The target is a Toprim domain-containing protein from a Candidatus Bathyarchaeota archaeon: MKLSHQRKEALNELKQLLCELDKYVDVVIVEGLRDVESVKALGCTANLDVLSHTGVNDFDLADELTAKYSNVLVLTDFDEEGLNLNKRFTGILEHKGAHVETGLRLRIGRLMAQIGVYAIESLDNIADTSV

The starting binder is a 76-residue minibinder: MEKYEFKGKEYTLEELKEEGSELFFEVRLKQAAAGGDEEIKERAFELVAKFIKVWPAPVEELIEVMYELDRFLEEN

Structure prediction before any mutation:
Amino acid sequence: MKLSHQRKEALNELKQLLCELDKYVDVVIVEGLRDVESVKALGCTANLDVLSHTGVNDFDLADELTAKYSNVLVLTDFDEEGLNLNKRFTGILEHKGAHVETGLRLRIGRLMAQIGVYAIESLDNIADTSV
Amino acid sequence: MEKYEFKGKEYTLEELKEEGSELFFEVRLKQAAAGGDEEIKERAFELVAKFIKVWPAPVEELIEVMYELDRFLEEN
Repeated sequence: MKLSHQRKEALNELKQLLCELDKYVDVVIVEGLRDVESVKALGCTANLDVLSHTGVNDFDLADELTAKYSNVLVLTDFDEEGLNLNKRFTGILEHKGAHVETGLRLRIGRLMAQIGVYAIESLDNIADTSV
Repeated sequence: MEKYEFKGKEYTLEELKEEGSELFFEVRLKQAAAGGDEEIKERAFELVAKFIKVWPAPVEELIEVMYELDRFLEEN
């Protein structure tokens, strides 16, 4: 079927991109441990880290990240909350001298929209149901 | 059903992951609370990175890192 074919092509392209990420970025920042599981399940090869929950200052986390990494992909969800979080944390990282790969995030977001998902943690559910 | 031992208790895999997630969060809190103590910040950051690297499998390596997190929390 048309939607199933286009969705499968987008998923395969996303898997290829994720498995090559370590060639383009030093670290991928996701929102939580469930997102770590999802991107690993799809073949992510890059180093991963997780945004702070309550109680951890974004600036302190960014200090630690920029002390170790130069090129960063911020891969928060593509809903309204995730877009706002991405904008805020990207601004902090760039202020501290990191390069943030915003083009790569946009490419991943377009692939996810073609698949029909907007949350990173939803990706392994889609992979499990694709035949 | 497969069970795993951590600190003298038996866990299912899901229970073990919940325990690991709580330890991870507590280390992140210590990292944020360290102020100007760069040694504690660096140790916490490296332990978190190690935990994320083994998350969620292999489970045997995850358990080893969970003991490292627990020891760090007891010391700090």

The site spans a target helix bearing Leu33, Val36, Glu37 and Lys40, a strand with Leu48, Asp49 and Val50, a loop with Val56 and Asn57, and another helix with Asp60, Leu61, Glu64 and Leu65. The binder meets it with its first two helices and the loop after them. All structures and changes in binding described here come from computation, not experiment. Replacements are always in the binder, and each variant is built on and compared with the reference, the best design so far.

With Gln31Leu and Glu39Arg, the modelled interface improves. On the first helix, Gln31 only grazes target Glu64, whereas leucine packs against it, and binder Arg28 gains a salt bridge to the same glutamate. Position 39 has no steady contact either way, though its charge reversal could still contribute. Both replacements enter the reference.

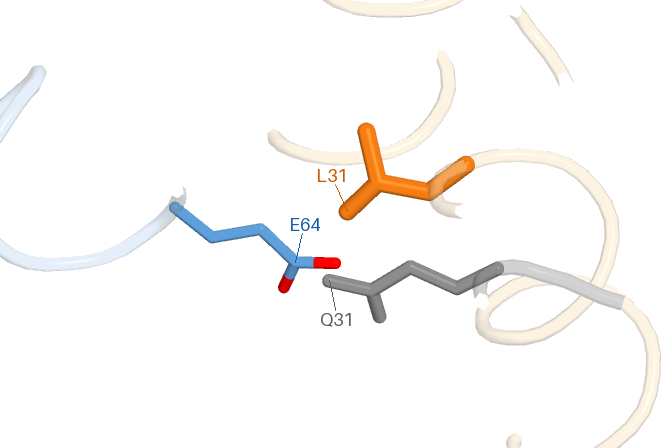
Gln31Leu beside target Glu64, with the old side chain gray, the new one orange and target residues blue. In every panel, a dashed line is a polar contact in that particular model; the discussion ignores those that don't recur across predictions.

Adding Leu29Met and Val48Ser makes predicted binding stronger. Flexible methionine rests on target Val56, where leucine lay against Gly55; binder position 48 remains without steady contact. Binder Arg28 trades its bridge to target Glu64 for hydrogen bonds with Val50 and Asn57, and binder Leu31 leaves Glu64 and now lies on Leu61. The gain may reflect this wider reseating. Both replacements are carried forward.

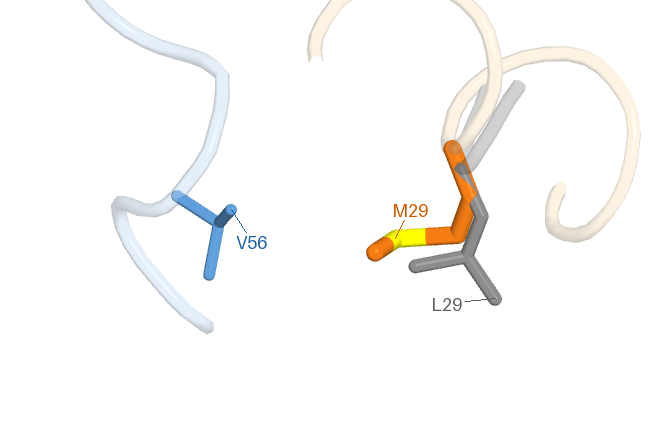
Leu29Met near target Val56, with the old binder laid onto the new pose.

The variant with Phe24His and Phe45Ile is far less likely to bind, by the model. Phe24 covers target Leu33 and Val50, which the more polar histidine hardly reaches. On the second helix, Phe45 spans target Leu61, Glu64 and Leu65, while isoleucine keeps only Glu64. Poorer coverage of both hydrophobic patches is a likely cause.

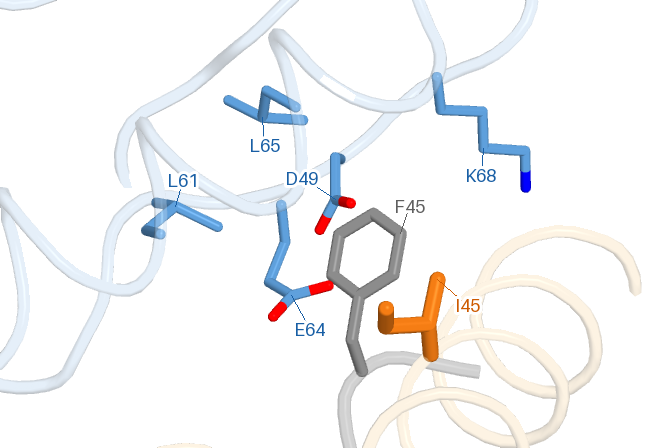
Phe45Ile with target Leu61, Glu64 and Leu65.

Trp55Tyr with Ala57Gly, both in the binder's loop, is expected to reduce affinity. Trp55 packs on target Leu33, Val36 and Glu37 and hydrogen-bonds to Glu37 and the backbone of Leu33. The smaller tyrosine loses Val36 and the hydrogen bonds, and the pose shifts. Position 57 makes no steady contact, although glycine may loosen the loop.

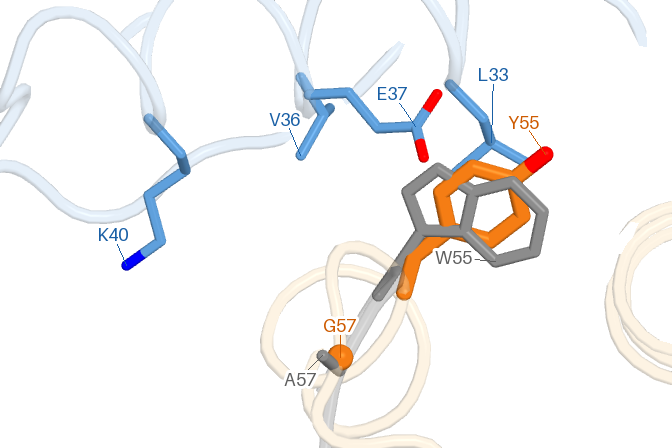
Trp55Tyr and Ala57Gly with target Leu33, Val36, Glu37 and Lys40.

The modelled interface deteriorates with Glu18Trp and Ala32Leu. Neither residue at position 18 engages the target. Ala32 sits against target Val56 and Asn57, yet the larger leucine only brushes Asn57 and Asp60, and binder Arg28 loses its backbone hydrogen bond to Asn57. A small side chain may let the helix approach this loop more closely.

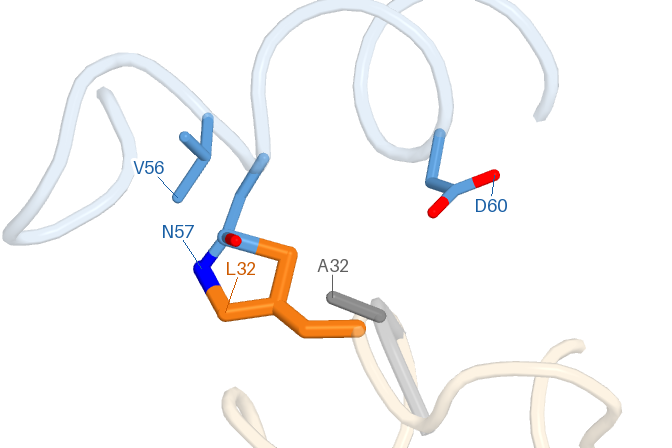
Ala32Leu with target Val56, Asn57 and Asp60.

Predicted binding is weaker for Phe51Leu with Ile52Tyr. Leucine still packs on target Leu33. Tyrosine exchanges isoleucine's contact with target Val36 for one with Leu33 and hydrogen-bonds to Asp49, while binder Arg28 loses its salt bridge to that aspartate. The new hydrogen bond may come at the expense of a better pairing.

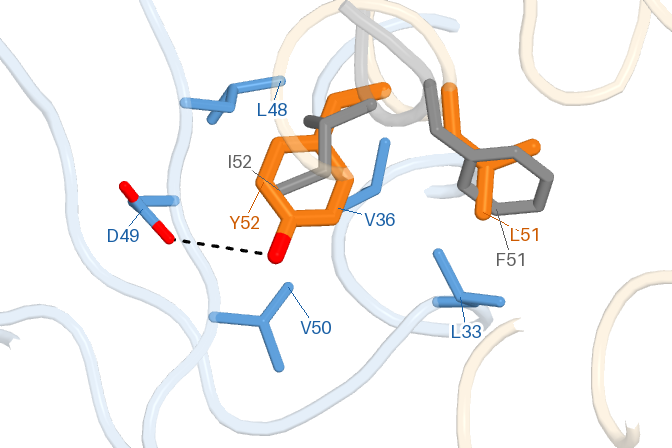
Ile52Tyr and Phe51Leu with target Leu33, Val36, Leu48, Asp49 and Val50.

Glu42Phe together with Pro56Ala is expected to hurt badly. Position 42 loses only a glancing contact with target Glu64. Pro56 packs on target Glu37, but alanine merely grazes Lys40, and binder Arg28 gives up its hydrogen bonds to Val50 and Asn57. Proline restricts the backbone, so it may also hold the loop in shape.

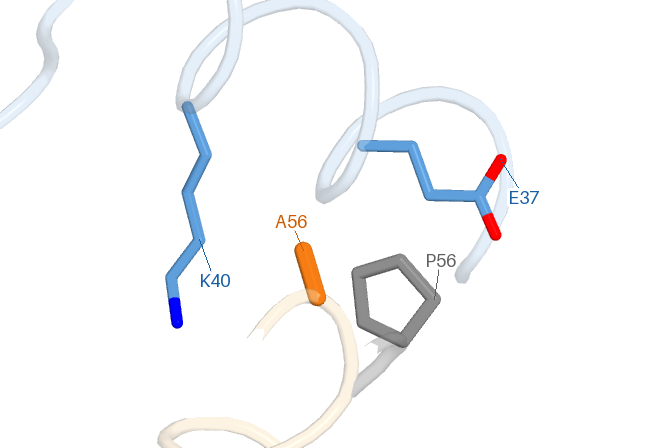
Pro56Ala with target Glu37 and Lys40.

Leu31Val and Phe45Tyr give a variant that is less likely to bind, by the model. The shorter valine contacts target Asp60 instead of Leu61. Tyrosine hydrogen-bonds to the backbone of target Leu61 but no longer packs on Leu65. Both give up contact with a leucine, which the added polar interaction apparently does not repay.

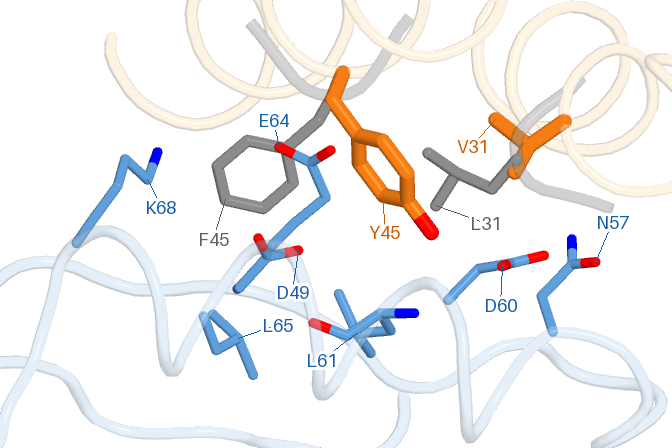
Phe45Tyr and Leu31Val with target Asp60, Leu61, Glu64 and Leu65.

Combining Arg28Lys with Trp55Val is expected to reduce affinity. Lysine preserves arginine's salt bridge to target Asp49 and its hydrogen bonds to Val50 and Asn57. Valine keeps packing on target Glu37 and a backbone hydrogen bond to Lys40, but cannot reach Leu33 or Val36. The contacts point to the missing indole ring as the likelier cause.

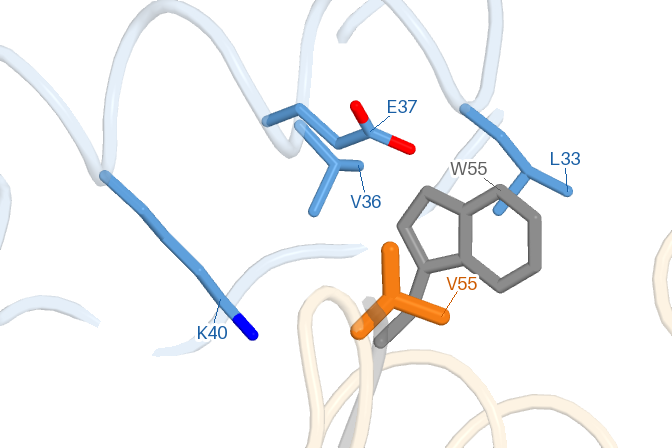
Trp55Val with target Leu33, Val36, Glu37 and Lys40.

With Lys41Arg and Trp55Ala, predicted binding is much weaker. Arginine moves the salt bridge at position 41 from target Asp60 to Glu64. Of tryptophan's interactions, alanine retains only the backbone hydrogen bond to target Lys40, and binder Arg28 loses its bonds to Val50 and Asn57. Stripping the packing from position 55 probably unsettles more than the loop.

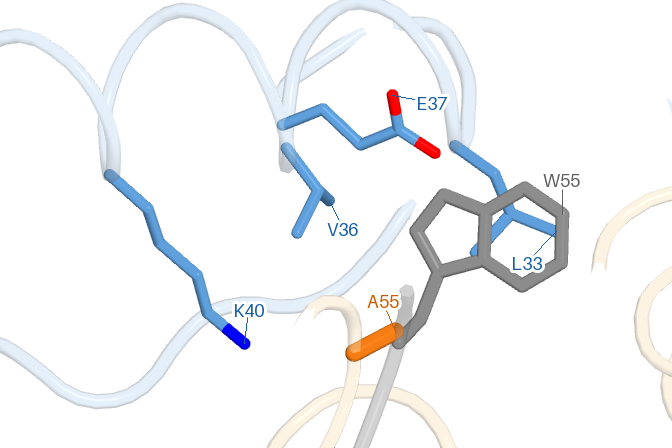
Trp55Ala with target Leu33, Val36, Glu37 and Lys40.

The modelled interface deteriorates sharply with Phe24Met and Lys41Tyr. Methionine holds target Leu33 but not Val50. Tyrosine hydrogen-bonds to target Asp60 and packs on it and Glu64, yet removes a positive charge from beside this acidic pair. Either the lost ring or the lost salt bridge could be responsible.

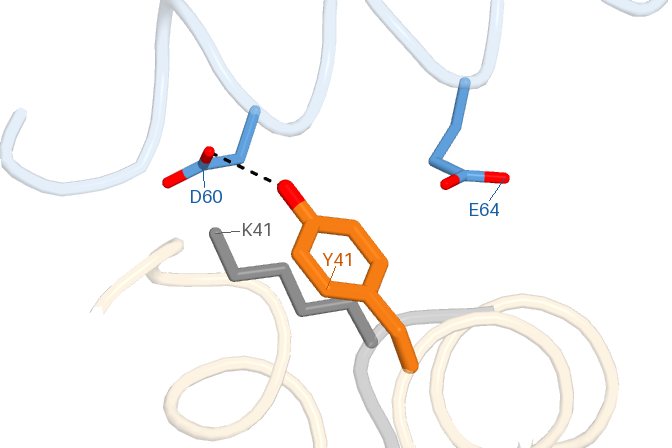
Lys41Tyr with target Asp60 and Glu64.

Phe45His with Pro56His makes the design far less likely to bind, by the model. No reliable pose emerges, so new contacts cannot be described. In the reference, Phe45 covers target Leu61 and Leu65, and Pro56 rests on Glu37. Histidine is more polar than either and lacks proline's backbone constraint, which may explain the result.

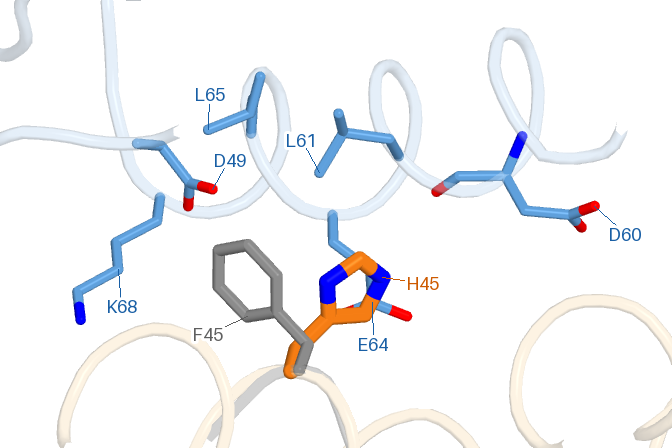
Phe45His near target Leu61, Glu64 and Leu65, with the variant laid onto the earlier design's pose.

Glu18Asn and Arg28Ile leave predicted binding about the same. The pose, however, is different: isoleucine, unable to pair with target Asp49, packs on Arg110, Ala113 and Tyr118, while the asparagine brushes target Glu94. This tie therefore does not show that Arg28 is dispensable at the original site. The reference stays.

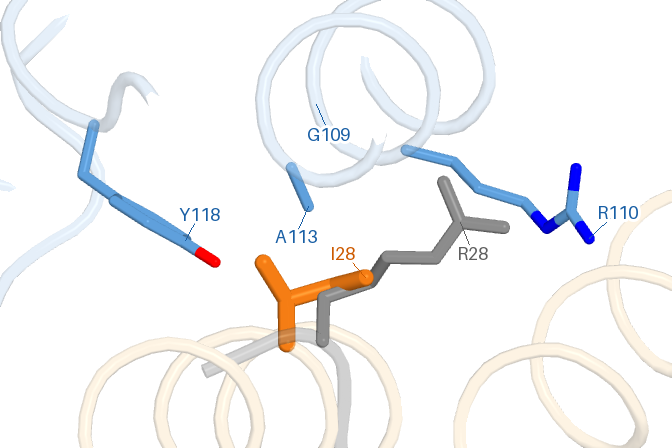
Arg28Ile with target Arg110, Ala113 and Tyr118, with the old binder laid onto the new pose.

Ala32Arg paired with Phe45Trp is expected to hurt. Tryptophan keeps phenylalanine's contacts with target Leu61, Glu64 and Leu65. Arginine only skims target Gly55 and Val56, where alanine packed on Val56 and Asn57, and binder Arg28 loses its hydrogen bonds to Val50 and Asn57. Bulk at position 32 is again a suspect, though the larger ring may contribute.

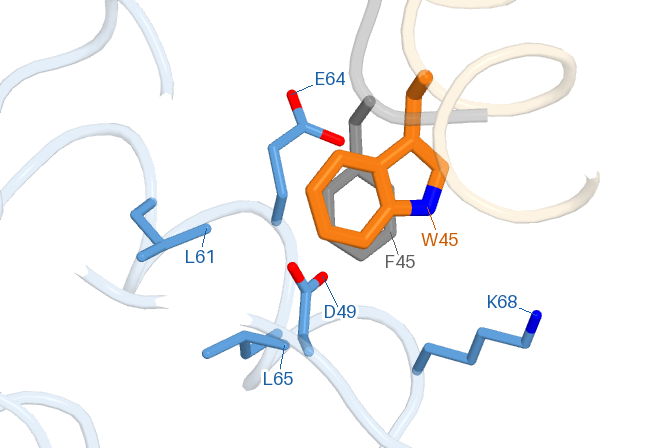
Phe45Trp with target Leu61, Glu64 and Leu65.

The modelled interface is essentially no better or worse with Glu18Leu and Leu31Phe. Position 18 stays out of contact. Phenylalanine keeps target Leu61 and adds Asp60 and Glu64, but binder Arg28 and Ala32 both lose hold of target Asn57. These gains and losses may cancel, and neither replacement is kept.

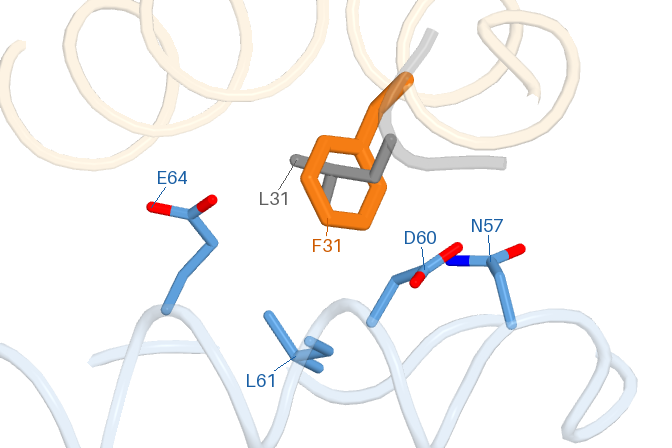
Leu31Phe with target Asn57, Asp60, Leu61 and Glu64.

For Phe24Ile with Pro56Tyr, predicted binding is far weaker. The model cannot place this variant with confidence, so contacts offer no explanation. It lacks both the ring that covered target Leu33 and Val50 and the proline beside Glu37, and replacements at each position have accompanied large losses before.

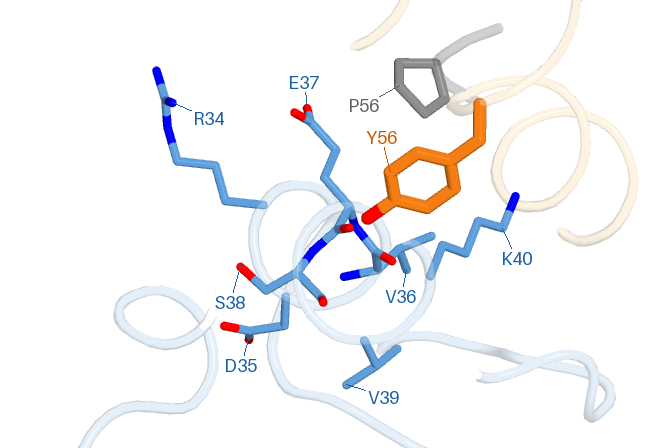
Pro56Tyr by target Val36, Glu37 and Lys40, with the variant laid onto the earlier design's pose.

Ala32Ile and Phe51Val are expected to reduce affinity greatly. Isoleucine packs on target Ser52 and Asn57 and forms a backbone hydrogen bond to Asn57, but leaves Val56. The valine, though smaller than phenylalanine, still meets target Leu33. Binder Leu31 and Phe45 both lose target Leu61, suggesting that the helices no longer sit as well.

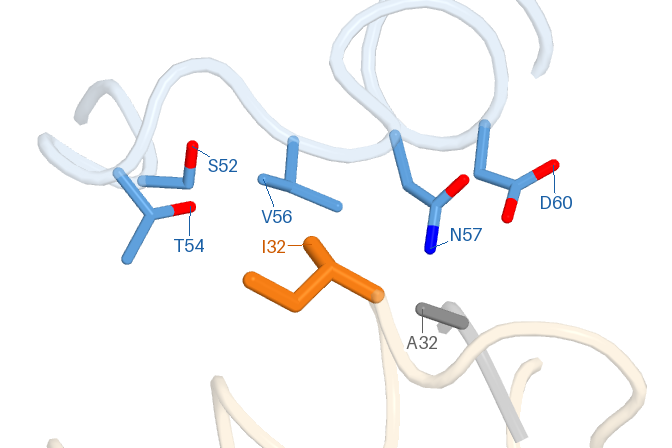
Ala32Ile with target Ser52, Val56 and Asn57.

With Arg28Gln and Glu42Asp, the modelled interface deteriorates markedly. Neutral glutamine packs on target His53, giving up arginine's links to Asp49, Val50 and Asn57, and the pose shifts. Aspartate loses only a faint contact with target Glu64. A positive charge at position 28 plausibly helps anchor the binder at this site.

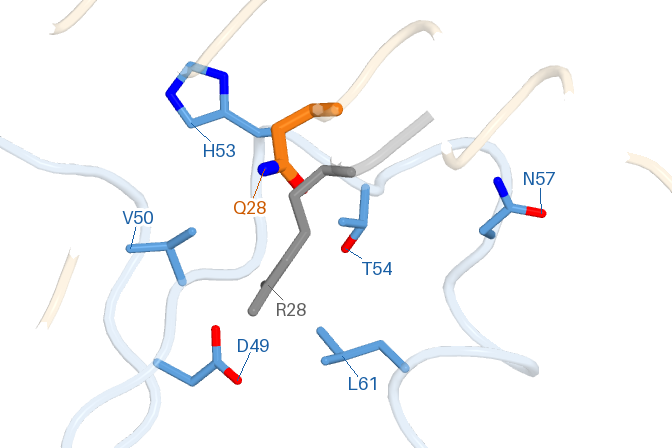
Arg28Gln with target Asp49, Val50, His53 and Asn57.

The best design overall carries Gln31Leu, Glu39Arg, Leu29Met and Val48Ser. It has a confidently modelled interface and is far more likely than the start to bind, by the model: MEKYEFKGKEYTLEELKEEGSELFFEVRMKLAAAGGDERIKERAFELSAKFIKVWPAPVEELIEVMYELDRFLEEN

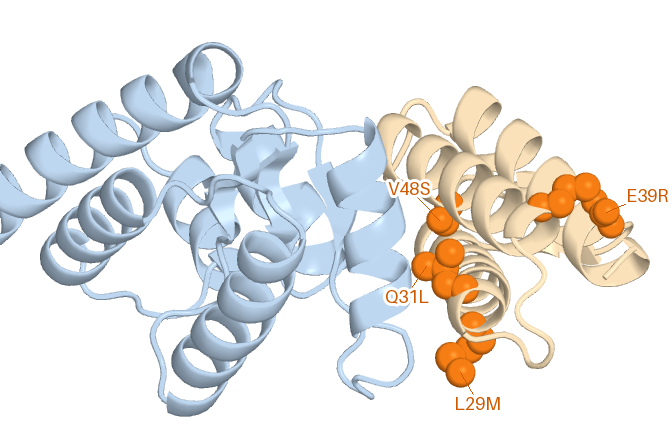
The final complex, with the target pale blue, the binder pale orange and side chains that differ from the start as orange spheres.

Since replacements came in pairs, preferences at single positions are inferences. The predictions favor hydrophobic cover for the target's nonpolar patches: binder Phe24 over Leu33 and Val50, Phe51 on Leu33, Ile52 between Val36 and the strand, and Phe45 over Leu61 and Leu65. Leucine or phenylalanine at position 31 reaches target Leu61, while Met29 and a small Ala32 fit against the Val56 loop. Against the target helix carrying Glu37, they favor Trp55, which both packs and hydrogen-bonds, followed by a rigid Pro56.

The target's acidic residues are best met, in these models, by positive side chains: binder Lys17 at Glu37, Arg28 at Asp49 and Lys41 at Asp60. The predictions argue against enlarging position 32, shrinking position 55, replacing Pro56, Phe24 or Phe45, and accepting a new hydrogen bond at the cost of an existing salt bridge or hydrophobic contact.